The target is a DUF4286 domain-containing protein from Bacteroidales.

Target sequence: MLVFNTTFQTDVNEARNFVIWAHEVYIPRALKCEGIKNARLNRILSHKDEKTECFSLQFDVESMANLHKFHISEGKSLSNDLEKIFNEKVVGFSTIMEVIEEC

Starting nanobody (VHH), numbered sequentially along the chain: QVQLVETGGGLVQAGGSLRLSCAASGSTFNTYYMGWFRQAPGKEREFVATILIPGGRTYYADSVKGRFTISRDNGKNMVYLQMHSLKPEDTAIYYCAALVPDSVRGYHYEEYWGQGTQVTVSS

Computed backbone of the complex, before any changes:
């Protein structure tokens, strides 16, 4: 099982709009993709900048093939839409993780 | 900004071997993914193999596991696909691909594809 995580940093004034868009658009569209499952959206509480908020959006991914297909199809479309709506007010970076242990 | 050039395709008999090479060139190369895809006539492009950076962990489509090996030369911008025990169903155009993070926004990826190299496996 893989986990695809994107950590987003938003301007504080855009944070609410970002969370709404992620819930209403990003997550439902990503979950329709084969092998993309179990969305988790977290607020990151330990960041130290009063002008920004940070979030982690995670998906379980069944295979690397599923992740690659997501990135070149719906994931590309979602990233383009995110850029159009939020421009420079939202930035991020992505991490691909392998589940080594679950208890 | 990133250019990918595949070499090493050709005609080979079933059970034979080929080694594909992908040379990456352009500006700063900082990729999460490099990999190989293939497309047979009348079919959609399908995933073959990838190598992650950092860590160098590799992943394969089930149809090629145990027969194909992806590798990367860290000192050169080269990715290889060593193919063994080739079957007629491996016949396709093989594409090298790279997904490169957008440094400005960071959550966006730019995709780069080579021109493809033909692999034909005869029975």
């Amino acid at each position: 099982m893989l986990v695809f995580n994107t950590t987003f940093q938003t301007d504080v004034n855009e944070a609410r709009n970002f969370v709404i868009w992620a819930h209403e658009v990003y997550i439902p569209r990503a979950l329709k993709c084969e092998g993309i499952k179990n969305a988790r959206l977290n607020r990151i509480l330990s960041h130290k900048d009063e002008k920004t908020e940070c979030f982690s959006l995670q998906f379980d991914v069944e295979s690397m093939a599923n992740l690659h297909k997501f990135h070149i199809s719906e994931g590309k479309s979602l990233s383009n839409d995110l850029e159009k709506i939020f421009n420079e007010k939202v930035v991020g970076f992505s991490t691909i993780m392998e589940v080594i242990e679950e208890c | 900004q990133v250019q990918l050039v595949e070499t090493g395709g050709g005609l080979v008999q079933a059970g034979g071997s080929l080694r594909l090479s992908c040379a990456a060139s352009g500006s700063t190369f900082n990729t999460y993914y490099m990999g190989w895809f293939r497309q047979a006539p009348g079919k959609e492009r399908e995933f073959v193999a990838t190598i992650l950076i950092p860590g160098g962990r590799t992943y394969y489509a089930d149809s090629v596991k145990g027969r194909f090996t992806i590798s990367r030369d860290n000192g050169k911008n080269m990715v290889y696909l060593q193919m063994h025990s080739l079957k007629p169903e491996d016949t396709a155009i093989y594409y090298c691909a790279a997904l490169v993070p957008d440094s400005v926004r960071g959550y966006h990826y730019e995709e780069y594809w080579g021109q493809g190299t033909q692999v034909t496996v005869s029975s």

All complexes described here are models, and all binding outcomes are predictions drawn from them, not measurements.

## Variant 1: CDR3

G106→Q with Y109→D is predicted to weaken binding greatly. In the starting binder, G106 grazes target strand residues G92, F93 and S94, while Y109 rests against target H71 and S94. The variant has no reliable modeled placement, so crowding at 106 and a charge replacing the ring at 109 are only possible causes.

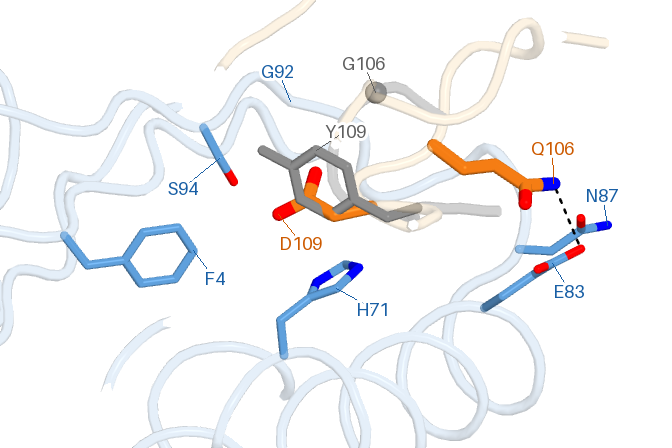
Binder mutations G106→Q and Y109→D near target H71, G92 and S94, with old side chains gray, new ones orange and target residues blue. Here and below, any dashes link polar atoms that lie close in one sampled model; a bond that most other predictions lack is treated as absent in the text.

## Variant 2: CDR1

Under Y32→F, the modeled interface becomes neither stronger nor weaker. The binder gives up a hydrogen bond to the backbone of target S94 and gains packing on target I96, apparently an even trade.

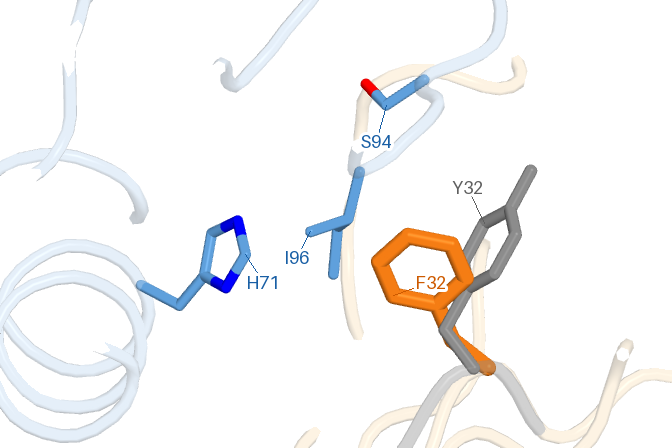
Y32→F beside target S94 and I96.

## Variant 3: CDR1 and CDR3

Per the model, combining Y33→F, L99→P and G106→T probably impairs recognition severely. Binder Y33 originally lies against target H68 and I96, and binder L99 against target H71. Proline could distort CDR3, but the complex is too uncertain to implicate any one mutation.

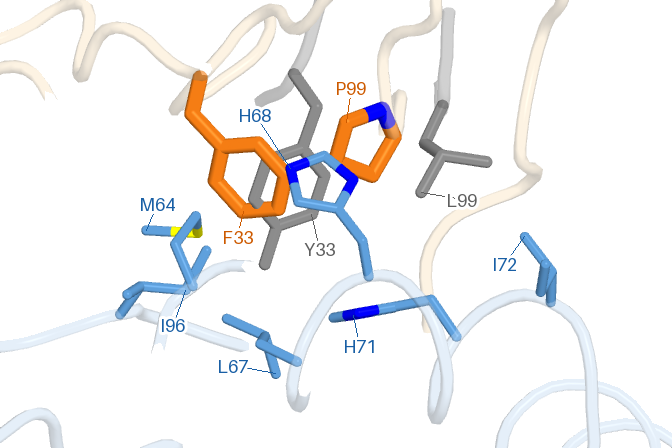
Y33→F and L99→P near target H68, H71 and I96.

## Variant 4: CDR1 and CDR3

When Y33→I and Y107→L enter the running best, predicted binding declines. Binder Y107 nestles among target F8, S79, L82, V90 and V91, hydrogen-bonding to target E83 and, through its own backbone, to S79. Both replacements lack a ring and a hydroxyl, which may matter, though no dependable pose emerges.

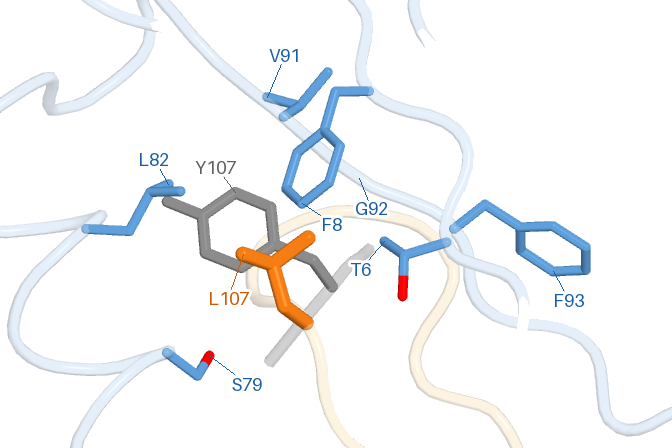
Y107→L among target F8, S79, L82 and V91.

## Variant 5: CDR1

Y33→H weakens predicted binding and leaves the binder's placement uncertain. This lone mutation shows that position 33 matters. A smaller, more polar ring presumably covers target H68 and I96 less well.

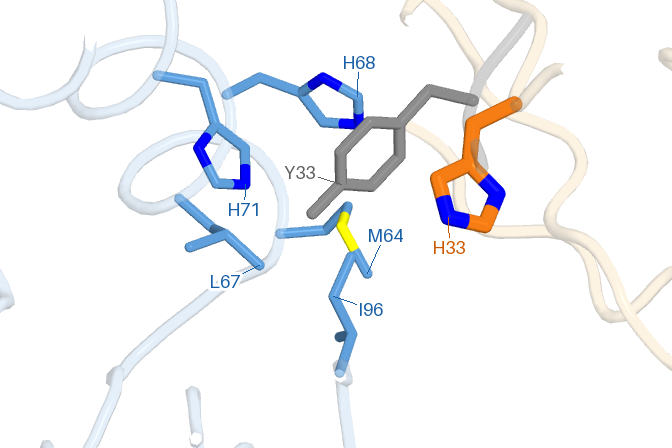
Y33→H near target H68 and I96.

## Variant 6: CDR2 and CDR3

Under T50→I, L52→A and Y107→F, the predicted interface becomes much weaker. Binder T50 originally contacts target M64, and L52 brushes target M64 and I96. Phenylalanine at 107 lacks the hydroxyl to bond with target E83, but without a credible complex the effects cannot be separated.

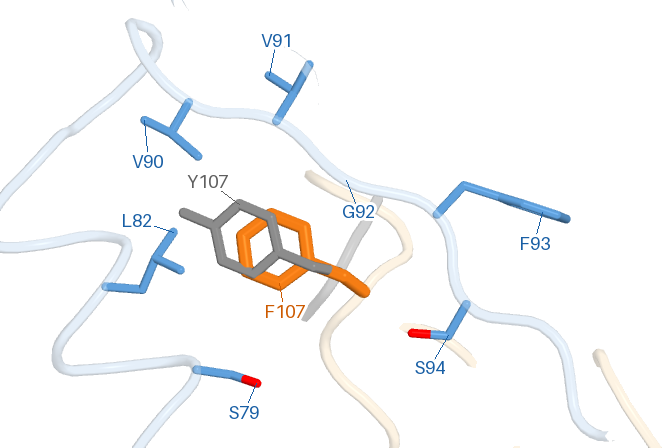
Y107→F near target S79, L82 and V90.

## Variant 7: CDR1 and CDR3

Per the model, Y32→D, R105→H and G106→V together probably do serious harm to recognition. Binder R105 lies along target E83, N87 and E88, forming a salt bridge to E83, hydrogen bonds to N87 and a backbone pairing with G92. Histidine lacks that reach and steady charge, though the pose is unresolved and the other mutations may contribute.

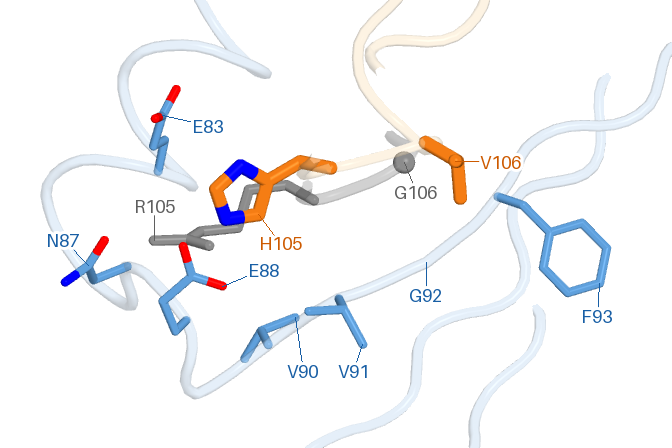
R105→H and G106→V near target E83, N87 and G92.

## Variant 8: CDR1 and CDR2

When Y32→L and L52→I are introduced, predicted binding improves. L32 trades the hydrogen bond to target S94 for packing on target I96, and I52 settles against target M64, which leucine only brushed. Binder Y33 gains contact with target M64 and a hydrogen bond to H68, while binder E111 loses its salt bridge to target K76. A closer hydrophobic fit may outweigh the lost polar bonds. Both mutations carry forward.

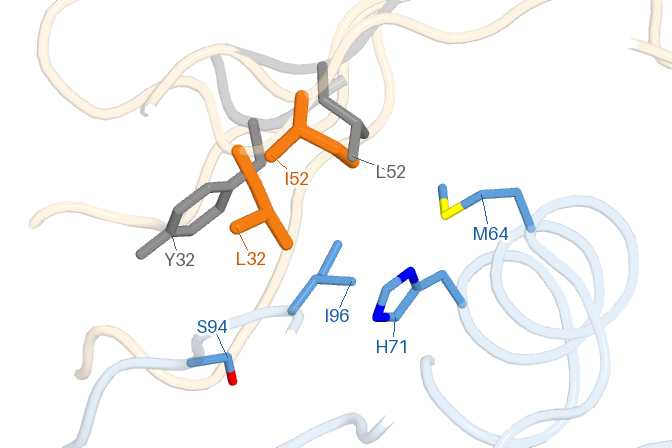
Y32→L and L52→I beside target I96 and M64.

## Variant 9: CDR3

H108→K greatly improves predicted binding. Lysine preserves histidine's packing on target S79 and N80 and its hydrogen bond to N80, then reaches target E83 to form a salt bridge. A long, positive side chain evidently suits this acidic spot on the helix. K108 joins the running best.

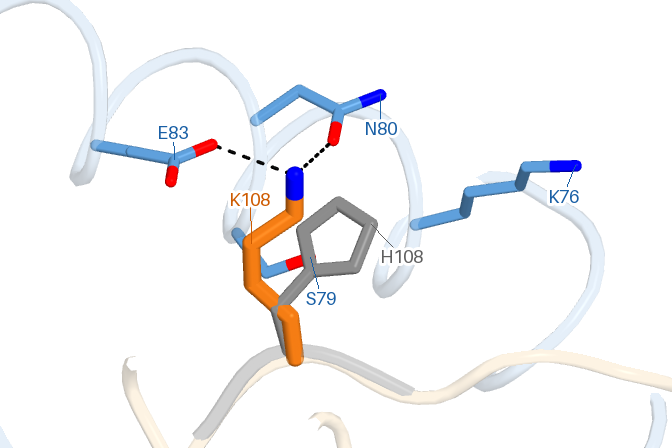
H108→K beside target S79, N80 and E83.

## Variant 10: all three CDRs

Under L32→V, T50→I and K108→Y, the modeled interface becomes far weaker. Y108 retains only contact with target S79, and the shorter V32 hardly reaches target I96. I50 still meets target M64, but binder I52 no longer does. Losing the bonds from 108 to target N80 and E83 is a likely contributor.

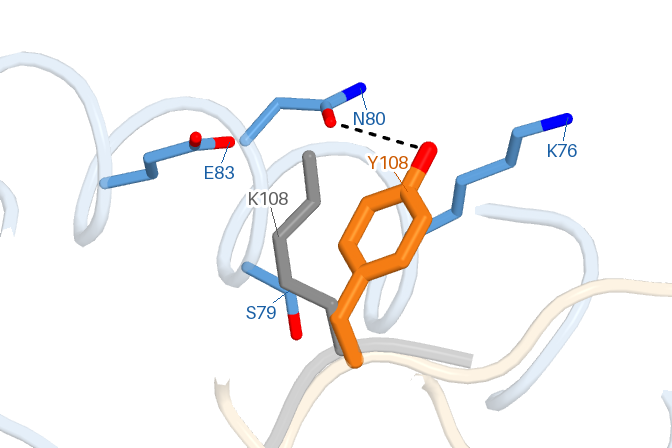
K108→Y near target S79, N80 and E83.

## Variant 11: all three CDRs

Per the model, L32→F, Y59→F and Y109→F together probably enhance recognition. F32 extends beyond target I96 to F4, S94 and T95, and F59 keeps its contacts with target L2 and M64. F109 drops a hydrogen bond to target S94 but lies against both S94 and H71. Broader coverage of the strands may explain the gain, although phenylalanine at 32 was neutral against the starting tyrosine, so context probably matters. All three are kept.

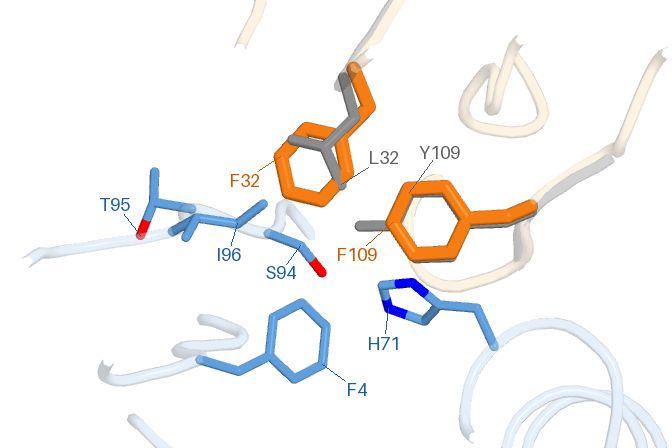
L32→F and Y109→F near target F4, H71, S94 and I96.

## Variant 12: CDR1 and CDR3

When F32→L, Y33→L and Y107→W are introduced, predicted binding declines sharply. L32 retreats to target I96 alone. L33 loses contact with target H68 and the hydrogen bonds tyrosine now makes to H68 and H71. W107 occupies much the same pocket, but bonds to the backbone of target V90 in place of its links to S79 and E83. Any of these shifts could be costly.

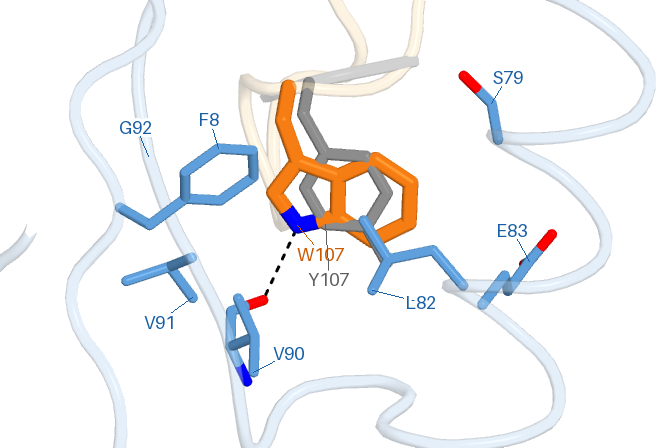
Y107→W among target F8, S79, E83 and V90.

## Variant 13: CDR2 and CDR3

R57→M with Y107→G greatly weakens predicted binding. Methionine cannot reproduce binder R57's salt bridge to target E98, and glycine has no side chain to fill the pocket at target F8 and L82. Both are plausible causes, but the model finds no convincing pose.

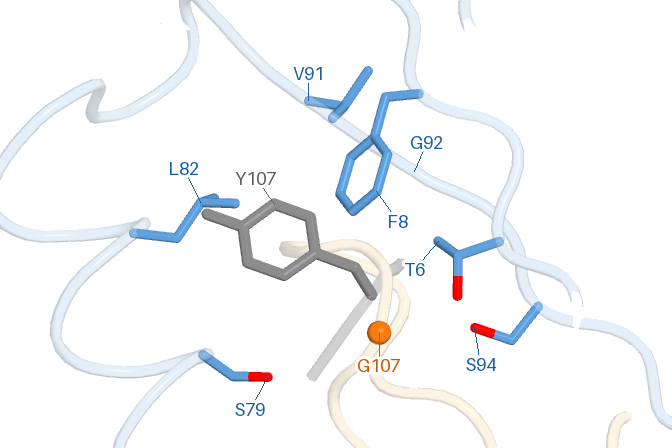
Y107→G near target F8, L82 and V91.

## Variant 14: CDR3

Under Y107→F and K108→Q, the predicted interface becomes much weaker, even though the packing largely survives. F107 loses the hydrogen bond to the backbone of target E83. Q108 still bonds to target N80 but forms no salt bridge to E83. This suggests that polar bonds to E83 matter beyond shape alone, though each mutation's share is unknown.

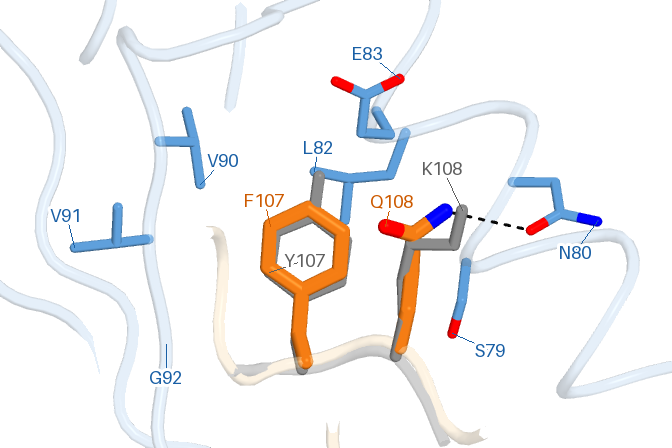
Y107→F and K108→Q beside target N80, L82 and E83.

## Variant 15: CDR3

Per the model, L99→E, G106→Q and E111→G probably impair recognition severely. E99 meets target H68 as well as H71, and Q106 presses on target F93, while G111 gives up contact with target I72. Binder R105 loses its backbone pairing with target G92, which binder Y107 takes up while leaving target V90. A displaced loop or the new charge at 99 could be responsible.

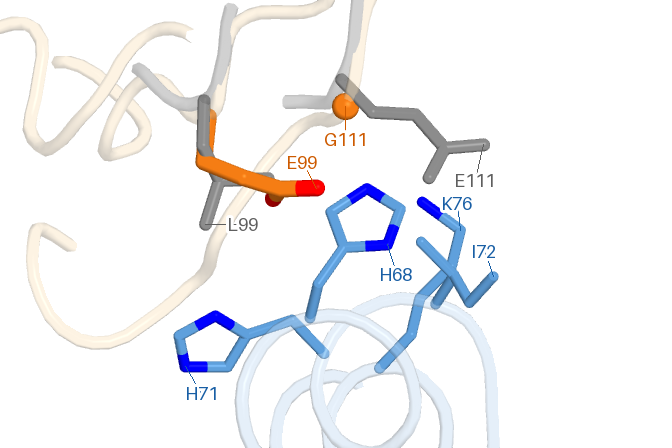
L99→E and E111→G near target H68, H71 and I72.

## Variant 16: CDR2 and CDR3

When P54→G and L99→I are introduced, predicted binding improves. Neither residue at 54 holds a lasting target contact, while position 99 moves from target H71 to H68. Binder Y33 gains packing on target H71 but loses its hydrogen bond to H68. Binder F109 exchanges target S94 for F4, and binder T50 leaves target M64. These trades do not clearly explain the gain. Both mutations are retained.

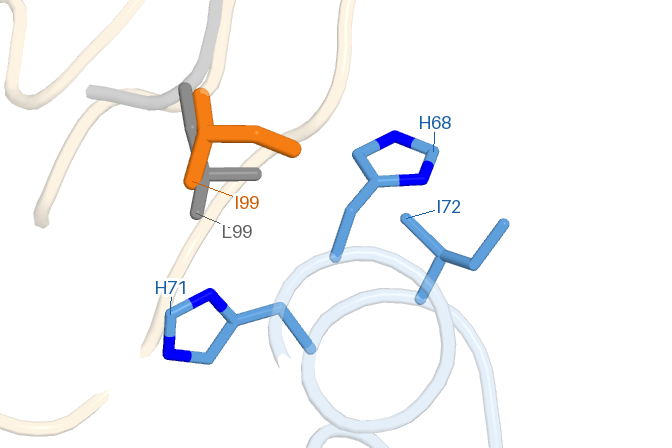
L99→I beside target H68 and H71.

## What the predictions favor

Variant 16 is the best design overall, with a confidently modeled interface and far better predicted binding than the start. It carries Y32→F, L52→I, P54→G, Y59→F, L99→I, H108→K and Y109→F.

Final sequence: QVQLVETGGGLVQAGGSLRLSCAASGSTFNTFYMGWFRQAPGKEREFVATIIIGGGRTFYADSVKGRFTISRDNGKNMVYLQMHSLKPEDTAIYYCAAIVPDSVRGYKFEEYWGQGTQVTVSS

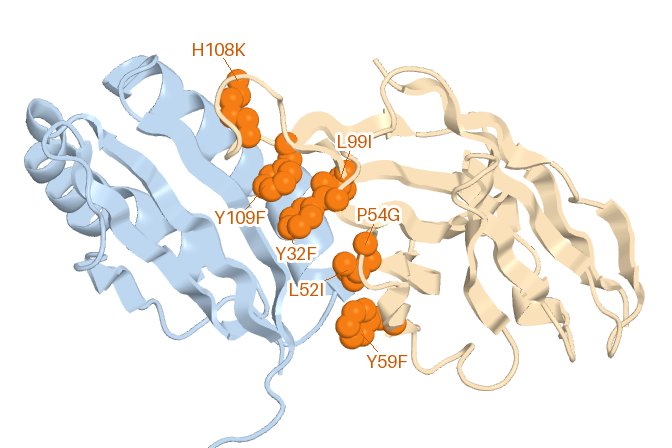
The final complex, with the target pale blue, the binder pale orange and side chains that differ from the start as orange spheres.

The predictions favor long, positive side chains around target E83, supplied by binder R105 and K108. The lysine is the only gain traced to a single mutation. Between them, binder Y107 puts a ring into the pocket formed by target F8, L82, V90 and V91 and a hydroxyl within reach of E83's backbone.

Elsewhere the models favor mostly aromatic and hydrophobic coverage. Binder F32 and F109 cover the strands around target F4, and Y33 spans target M64, H68, H71 and I96. Binder F47, I52 and F59 surround target M64, while F37, I99 and W113 meet target H68. Binder R57 supplies a positive partner for target E98.

The predictions argue against shrinking binder Y33 or removing the charge at 108. Replacing R105, G106 or Y107, or placing isoleucine at 50, also accompanies weaker predicted binding every time, but always alongside other mutations, so those cautions are less certain.